Client: A lone tyrosine stands out on this mostly helical site, among leucines, valines and scattered polar residues. The target is subunit 7 of biogenesis of lysosome-related organelles complex 1, from Heteroscleromorpha, possibly just one domain of it.

Target sequence: MASSLEEESVSGPEMASTEEEENVLSIGLLGVLGPAVKQIDTKVGQVRDSQNELKGQIDKLAQELRQLSDKQRVPIDLDTYIKKLAISKRRILLVNDILQNVHERMDKLQKNITKETLRQRSAIEACQ

The starting binder is a 63-residue minibinder with two helices: NYSPEEEAKIQQEFDEAFEKLIDALEEVVEESLEGDDDDDVEGAKQRAQDALDAFQALLKSLS

Folding the sequences together gives this model.
């Protein structure tokens, strides 16, 4: 005769089965979330690599323009292009800062998912 | 030894090539953030390289 002494739950097998179902569902959800978080973080890394390549090209062109401006009389205004390249570089650096914050959040989430997965697995084993 | 009219035409040619370069660089950023297809990112990178090469060819024409 189940009583409220089992936390207003049904008798033992149903109580243990309900807790095991919640733990199994939690592990299942964590199993989906872990790979998704890793996939997002992988994409963040790929975007940062592309941004670093772009920054390198901008730096190289800006250096070429400065050298040309310093050593040759040219019939056009190169300083405006140098300034616009610096603006583009600043935008890339802002994007990289945002992506670093996203990476740190994904890294923290991955650690929490791993920790909770281990906690849920231990809870199931304790009920065996 | 360029007249004012020649300098203005040269400046406009450089401005147009530079705007194409900036647009192509922004396309690389946009395709990288979308992340749907690596071929789209590589296509954008190639178009940015082409625009860079075109601008650098104009720089060479000044020397």
């Amino acid at each position: 005769m189940a009583s409220s002494l089992e936390e207003e739950s049904v008798s033992g097998p149903e109580m243990a089965s309900t807790e095991e179902e919640e733990n199994v569902l939690s592990i299942g959800l964590l199993g989906v979330l872990g790979p998704a978080v890793k996939q997002i973080d992988t994409k963040v890394g790929q975007v940062r690599d592309s941004q670093n390549e772009l920054k390198g090209q901008i730096d190289k062109l800006a250096q070429e323009l400065r050298q040309l401006s310093d050593k040759q009389r040219v019939p056009i205004d190169l300083d405006t292009y140098i300034k616009k390249l610096a603006i583009s570089k600043r935008r890339i650096l802002l994007v990289n800062d945002i992506l670093q914050n996203v990476h740190e959040r994904m890294d923290k989430l991955q650690k929490n998912i791993t920790k909770e997965t281990l906690r849920q697995r231990s809870a199931i084993e304790a009920c065996q | 030894n360029y007249s004012p009219e020649e300098e203005a035409k040269i400046q406009q040619e450089f401005d147009e090539a530079f705007e194409k370069l900036i647009d192509a660089l922004e396309e690389v950023v946009e395709e990288s953030l979308e992340g749907d297809d690596d071929d789209d990112v590589e296509g954008a990178k190639q178009r940015a390289q082409d625009a860079l090469d075109a601008f650098q060819a104009l720089l060479k024409s000044l020397s």

Consultant: That tyrosine is the target's Y81. Every structure and binding outcome here comes from computation, with no experimental measurement behind it. Each candidate changes the binder and is compared with the best design so far.

Client: Assess whether Q11N damages binding. Binder Q11 rests against target I76 and hydrogen-bonds to Y81 and the backbone of D77.

Consultant: It does; predicted binding suffers badly. N11 trades those contacts for a hydrogen bond to the backbone of target P75. Asparagine is one carbon shorter, so it probably cannot reach glutamine's partners. Q11 stays.

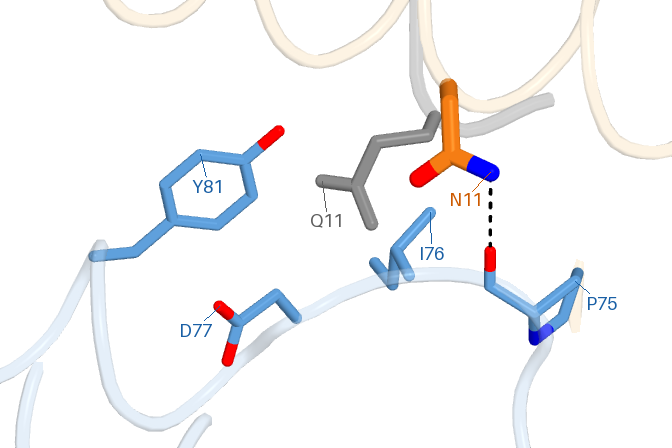
Q11N beside target P75, I76, D77 and Y81, with the old side chain gray, the new one orange and target residues blue. Each close-up shows one of several predicted models, with close polar atoms joined by dashes; the text counts only contacts that most of the models share.

Client: How does F18E+L33M+L52D+Q56R change affinity? In the first helix, F18 lies against target Y81, K84 and L85, while L33 has no steady partner. In the second, L52 meets target L61, and Q56 grazes L61 and E64.

Consultant: It probably lowers it sharply, and no reliable pose emerges. Putting acids in place of F18 and L52 plausibly spoils hydrophobic packing, though no single change can be blamed.

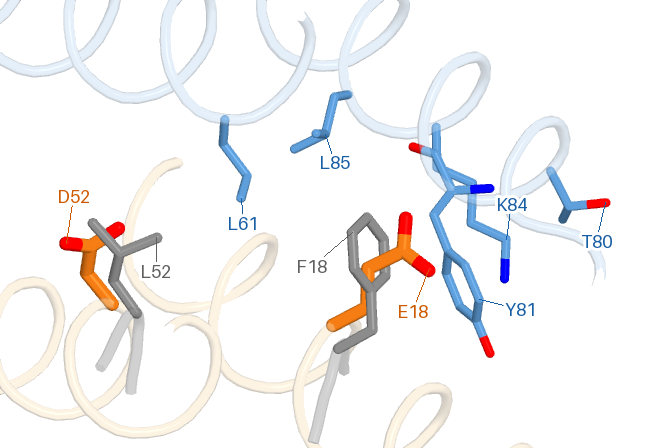
F18E and L52D with target L61, Y81, K84 and L85.

Client: If we make L33E, do we lose affinity? L33, at the far end of the first helix, makes no consistent target contact.

Consultant: No, we are predicted to gain it, and this becomes the best design so far. E33 settles against target V95. Its carbon stem may cover the valine while its charge stays in water.

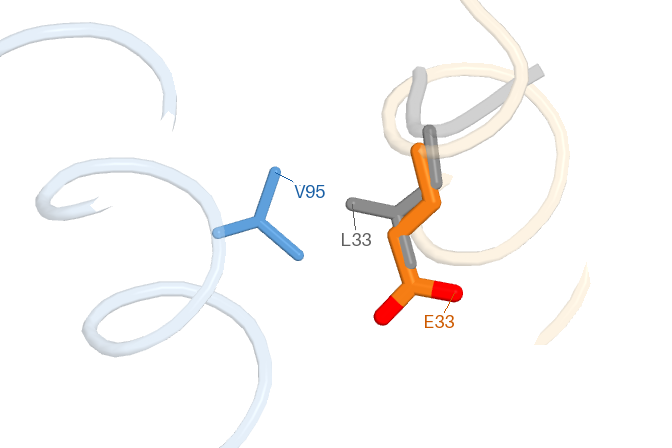
L33E near target V95, with the old binder laid onto the new pose.

Client: Assess whether E26I damages binding. E26, in the first helix, forms a salt bridge with target R91.

Consultant: It does; modelled binding suffers. I26 only brushes R91. Isoleucine cannot pair with the arginine's charge, and a new salt bridge from binder D38 to target K43 apparently fails to compensate. E26 stays.

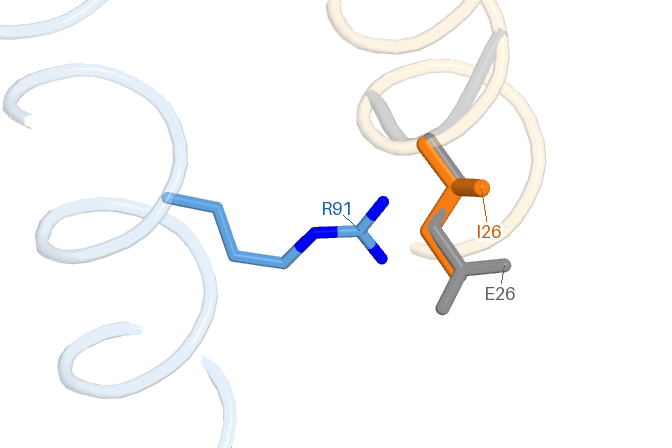
E26I beside target R91.

Client: How does Q11N+F14I+L25I+V29D change affinity? All lie along the first helix. Q11 contacts target I76, D77 and Y81, F14 meets I76 and Y81, L25 meets I58, and V29 meets R91 and I92.

Consultant: It probably lowers it a great deal, leaving no dependable pose. Q11N was already costly alone and may be enough to explain this. Aspartate near target I92 could add to the harm, but that is not isolated.

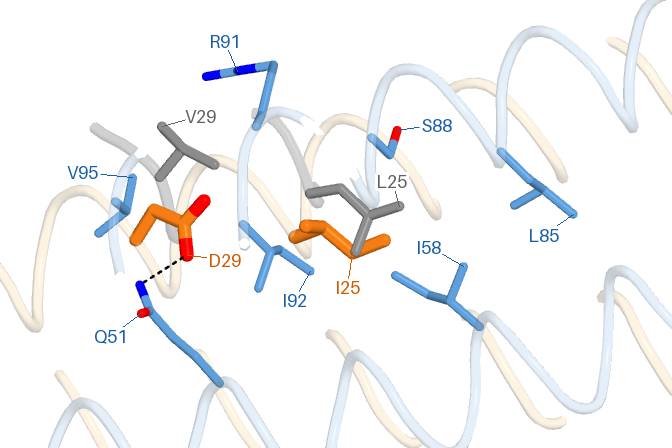
V29D and L25I with target I58, R91 and I92.

Client: If we make L21Y+E33L+A48P+L62P, do we lose affinity? L21 skims target L61 and L85, E33 rests on V95, A48 skims L54, and L62 covers V74, P75 and I76.

Consultant: Yes, predicted affinity falls steeply. Y21 hydrogen-bonds to target Q57 and lies against Q57 and L61, but L33 and P48 make only glancing contacts, and P62 loses hold of the target's loop. The prolines may distort the second helix, and the helpful glutamate is gone too. We keep none of these.

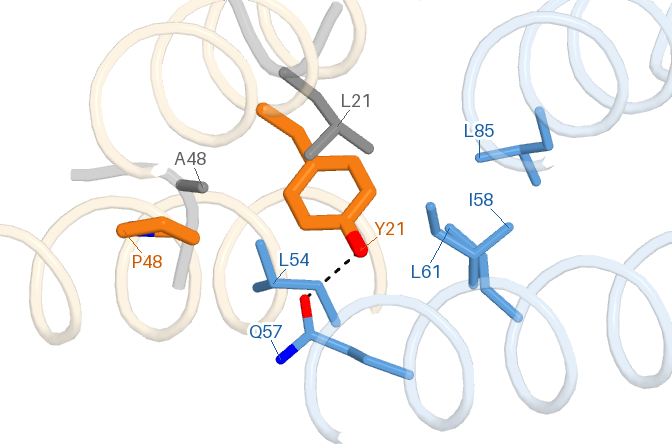
L21Y and A48P with target L54, Q57, L61 and L85.

Client: Assess whether F18L+L25F+V28L+S32T damages binding. Along the first helix, F18 contacts target Y81, K84 and L85, L25 contacts I58, V28 contacts L54, and S32 hydrogen-bonds to Q51.

Consultant: It does; predicted binding suffers severely, with no trustworthy pose. Shrinking position 18 while enlarging 25 and 28 may upset the fit against the target's helices, though the individual effects are unknown.

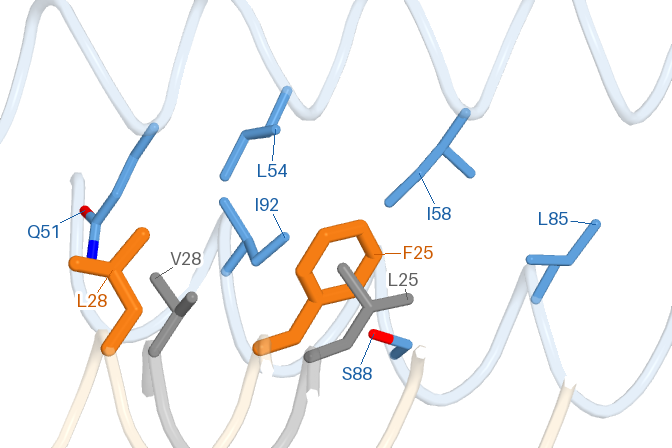
L25F and V28L with target L54, I58, L85 and I92.

Client: How does F55L change affinity? F55, in the second helix, nestles among target L61, L65 and Y81.

Consultant: It probably lowers it greatly. L55 only grazes L61, and the binder also loses hydrogen bonds from Q11 to target D77 and from its D15 backbone to Y81. The ring seems to fill a space that leucine cannot, supporting the neighbouring contacts. F55 stays.

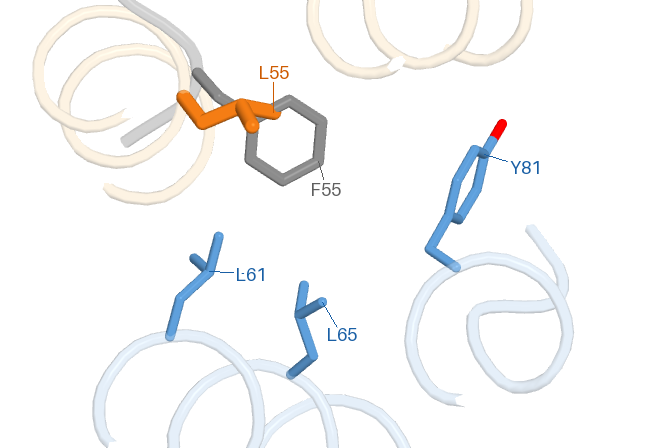
F55L among target L61, L65 and Y81.

Client: If we make I22F, do we lose affinity? I22, midway along the first helix, leans on target K84.

Consultant: No, we are expected to gain it. F22 still leans on K84, while binder L25 picks up target S88 and binder K45 hydrogen-bonds to S50. The broader ring may cover the lysine's carbon chain better. I22F joins L33E in the best design so far.

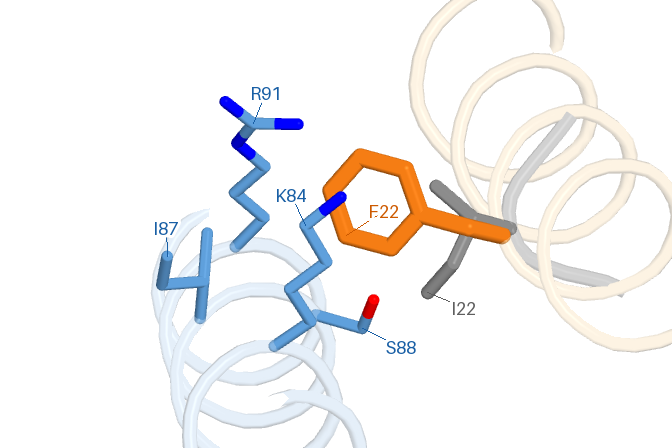
I22F with target K84, I87, S88 and R91.

Client: Assess whether E42L damages binding. E42, early in the second helix, only brushes target S50.

Consultant: It doesn't; predicted binding is about stable. L42 finds no lasting partner, and binder K45 loses its hydrogen bond to S50. Neither seems to matter much here. With no gain, E42 stays.

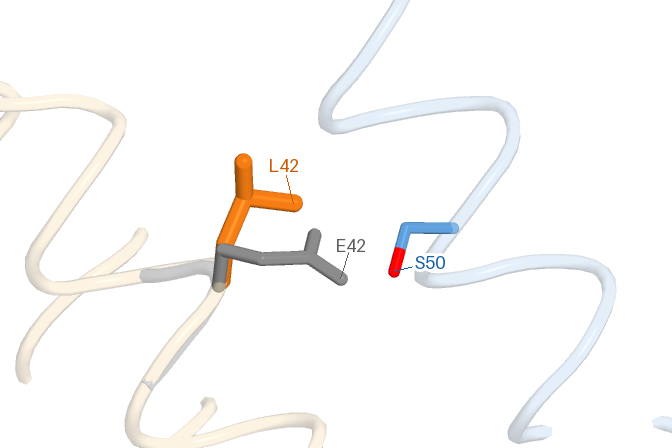
E42L near target S50.

Client: How does K45V change affinity? K45, in the second helix, lies against target S50, hydrogen-bonds to it and forms a salt bridge with E53.

Consultant: It probably leaves it about unchanged. V45 keeps the packing against S50 but not the polar links. New contacts from binder S32 to target V95 and binder A48 to target L54 may offset that loss. The change is not carried forward.

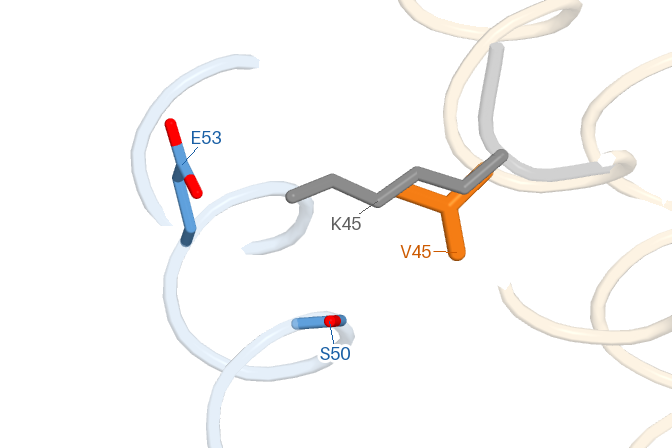
K45V beside target S50 and E53.

Client: If we make F14L+S32T+G43A+K45V, do we lose affinity? F14 meets target I76 and Y81, S32 hydrogen-bonds to Q51, binder G43 has no regular contact, and K45 engages S50 and E53.

Consultant: No, we gain it in the prediction, and all four enter the best design so far. L14 retains only Y81. T32 keeps the bond to Q51 and reaches V95 and L99, plausibly through its extra methyl. V45 meets S50 and L54, while A43 stays off the target but may steady its helix. Binder D38 and E42 now reach target V47, and E42 bonds to S50. K45V alone was neutral, so the gain probably needs at least one of the others.

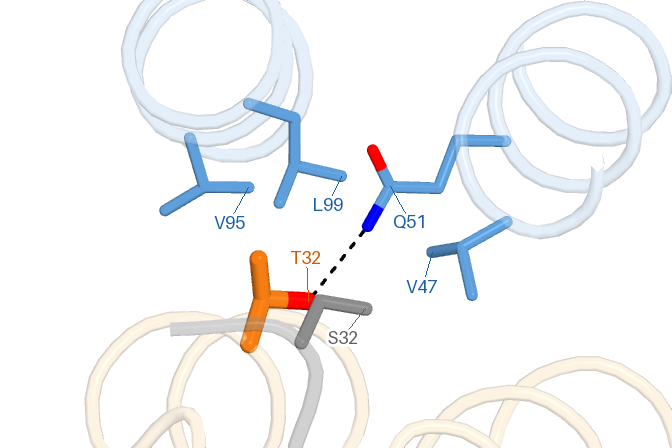
S32T with target V47, Q51, V95 and L99.

Client: Assess whether D38S damages binding. D38, at the start of the second helix, touches target K43 and V47.

Consultant: It doesn't; computed binding is roughly stable. S38 keeps K43 and gives up V47, suggesting that this edge tolerates a smaller, uncharged residue. D38 is retained.

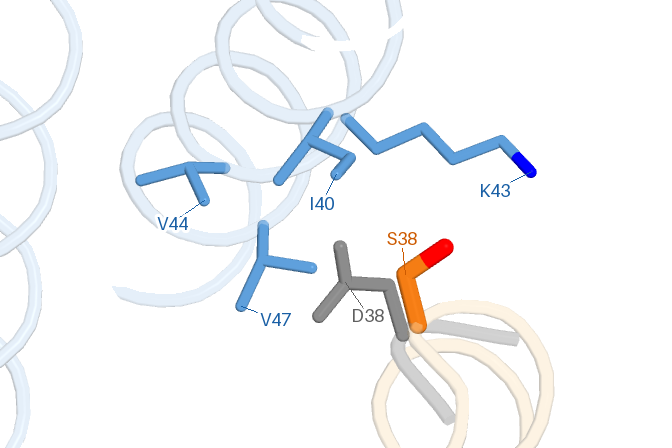
D38S with target I40, K43, V44 and V47.

Client: How does I10Y+D38K+V41F+Q49S change affinity? I10 sits against target I76, D38 against K43 and V47, and V41 against V47, while Q49 hydrogen-bonds to Q57.

Consultant: It probably lowers it by a wide margin. K38 touches target K43 and bonds to Q46, and F41 spreads over V47, S50 and Q51. However, Y10 and S49 scarcely reach the old partners, and binder E42 loses its contacts. Those losses, or repulsion between the lysines, may outweigh the additions. None is kept.

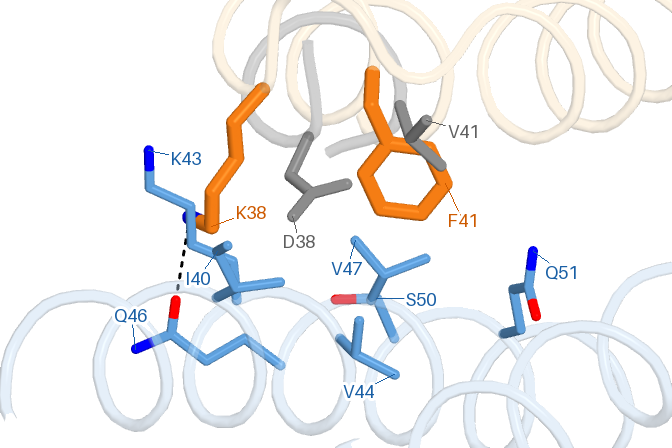
D38K and V41F with target K43, Q46, V47, S50 and Q51.

Client: If we make A48L, do we lose affinity? A48, in the middle of the second helix, sits against target L54.

Consultant: Yes, predicted affinity falls sharply. Though larger, L48 only skims target L54 and Q57, and binder T32 shifts from V95 and L99 toward V47 and Q51. There is probably too little room for leucine, so the binder reseats itself. A48 stays.

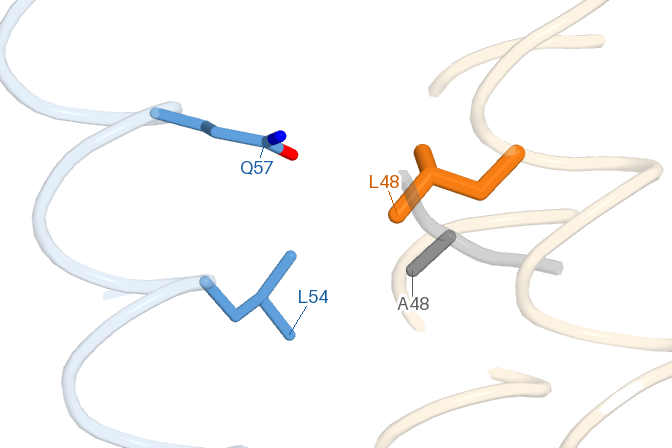
A48L beside target L54 and Q57.

Client: Assess whether D39E damages binding. D39, near the start of the second helix, makes a salt bridge with target K43.

Consultant: It doesn't; binding is expected to stay about stable. E39 has no persistent contact, so that peripheral bridge seems to contribute little, perhaps because water competes for it. We keep D39.

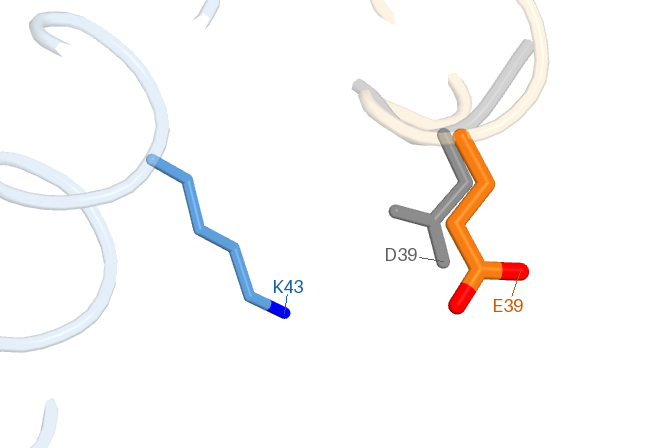
D39E near target K43.

Client: How does E7T change affinity? E7, early in the first helix, rests on target P75.

Consultant: It probably leaves it about unchanged. T7 also rests on P75, although binder Q11 loses its packing against I76. The proline contact apparently needs no charge. E7 stays.

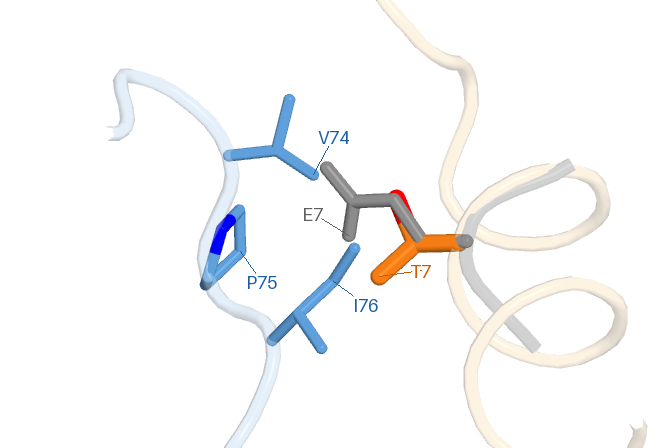
E7T beside target V74, P75 and I76.

Client: Which design comes out best overall?

Consultant: The one carrying F14L+I22F+S32T+L33E+G43A+K45V. It is predicted to bind far better than the start, with a confidently modelled interface.

Final sequence: NYSPEEEAKIQQELDEAFEKLFDALEEVVEETEEGDDDDDVEAAVQRAQDALDAFQALLKSLS

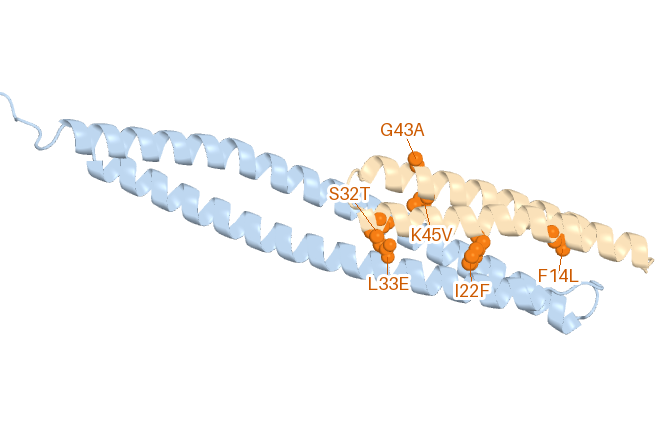
The whole final complex, with the target pale blue, the binder pale orange and side chains that differ from the start as orange spheres.

Client: What does this target want from a binder?

Consultant: The predictions favor close packing around target Y81, with an aromatic ring at binder position 55 and a glutamine at 11 long enough to bond to Y81 and the D77 backbone. Binder F18, L25, V29 and L52 continue the hydrophobic face, though they were changed only in groups. Phenylalanine at 22 suits target K84, and glutamate at 33 suits the edge by V95. Glutamate at 26 is preferred to isoleucine near target R91, and position 48 should stay small against L54. Threonine at 32 and valine at 45 fit well as part of a combination.

Binder positions 7, 38, 39 and 42 look tolerant of the single changes tried. The predictions argue against shortening Q11, shrinking F55 or enlarging A48, and, less certainly, against acids on the hydrophobic face or prolines in the helices.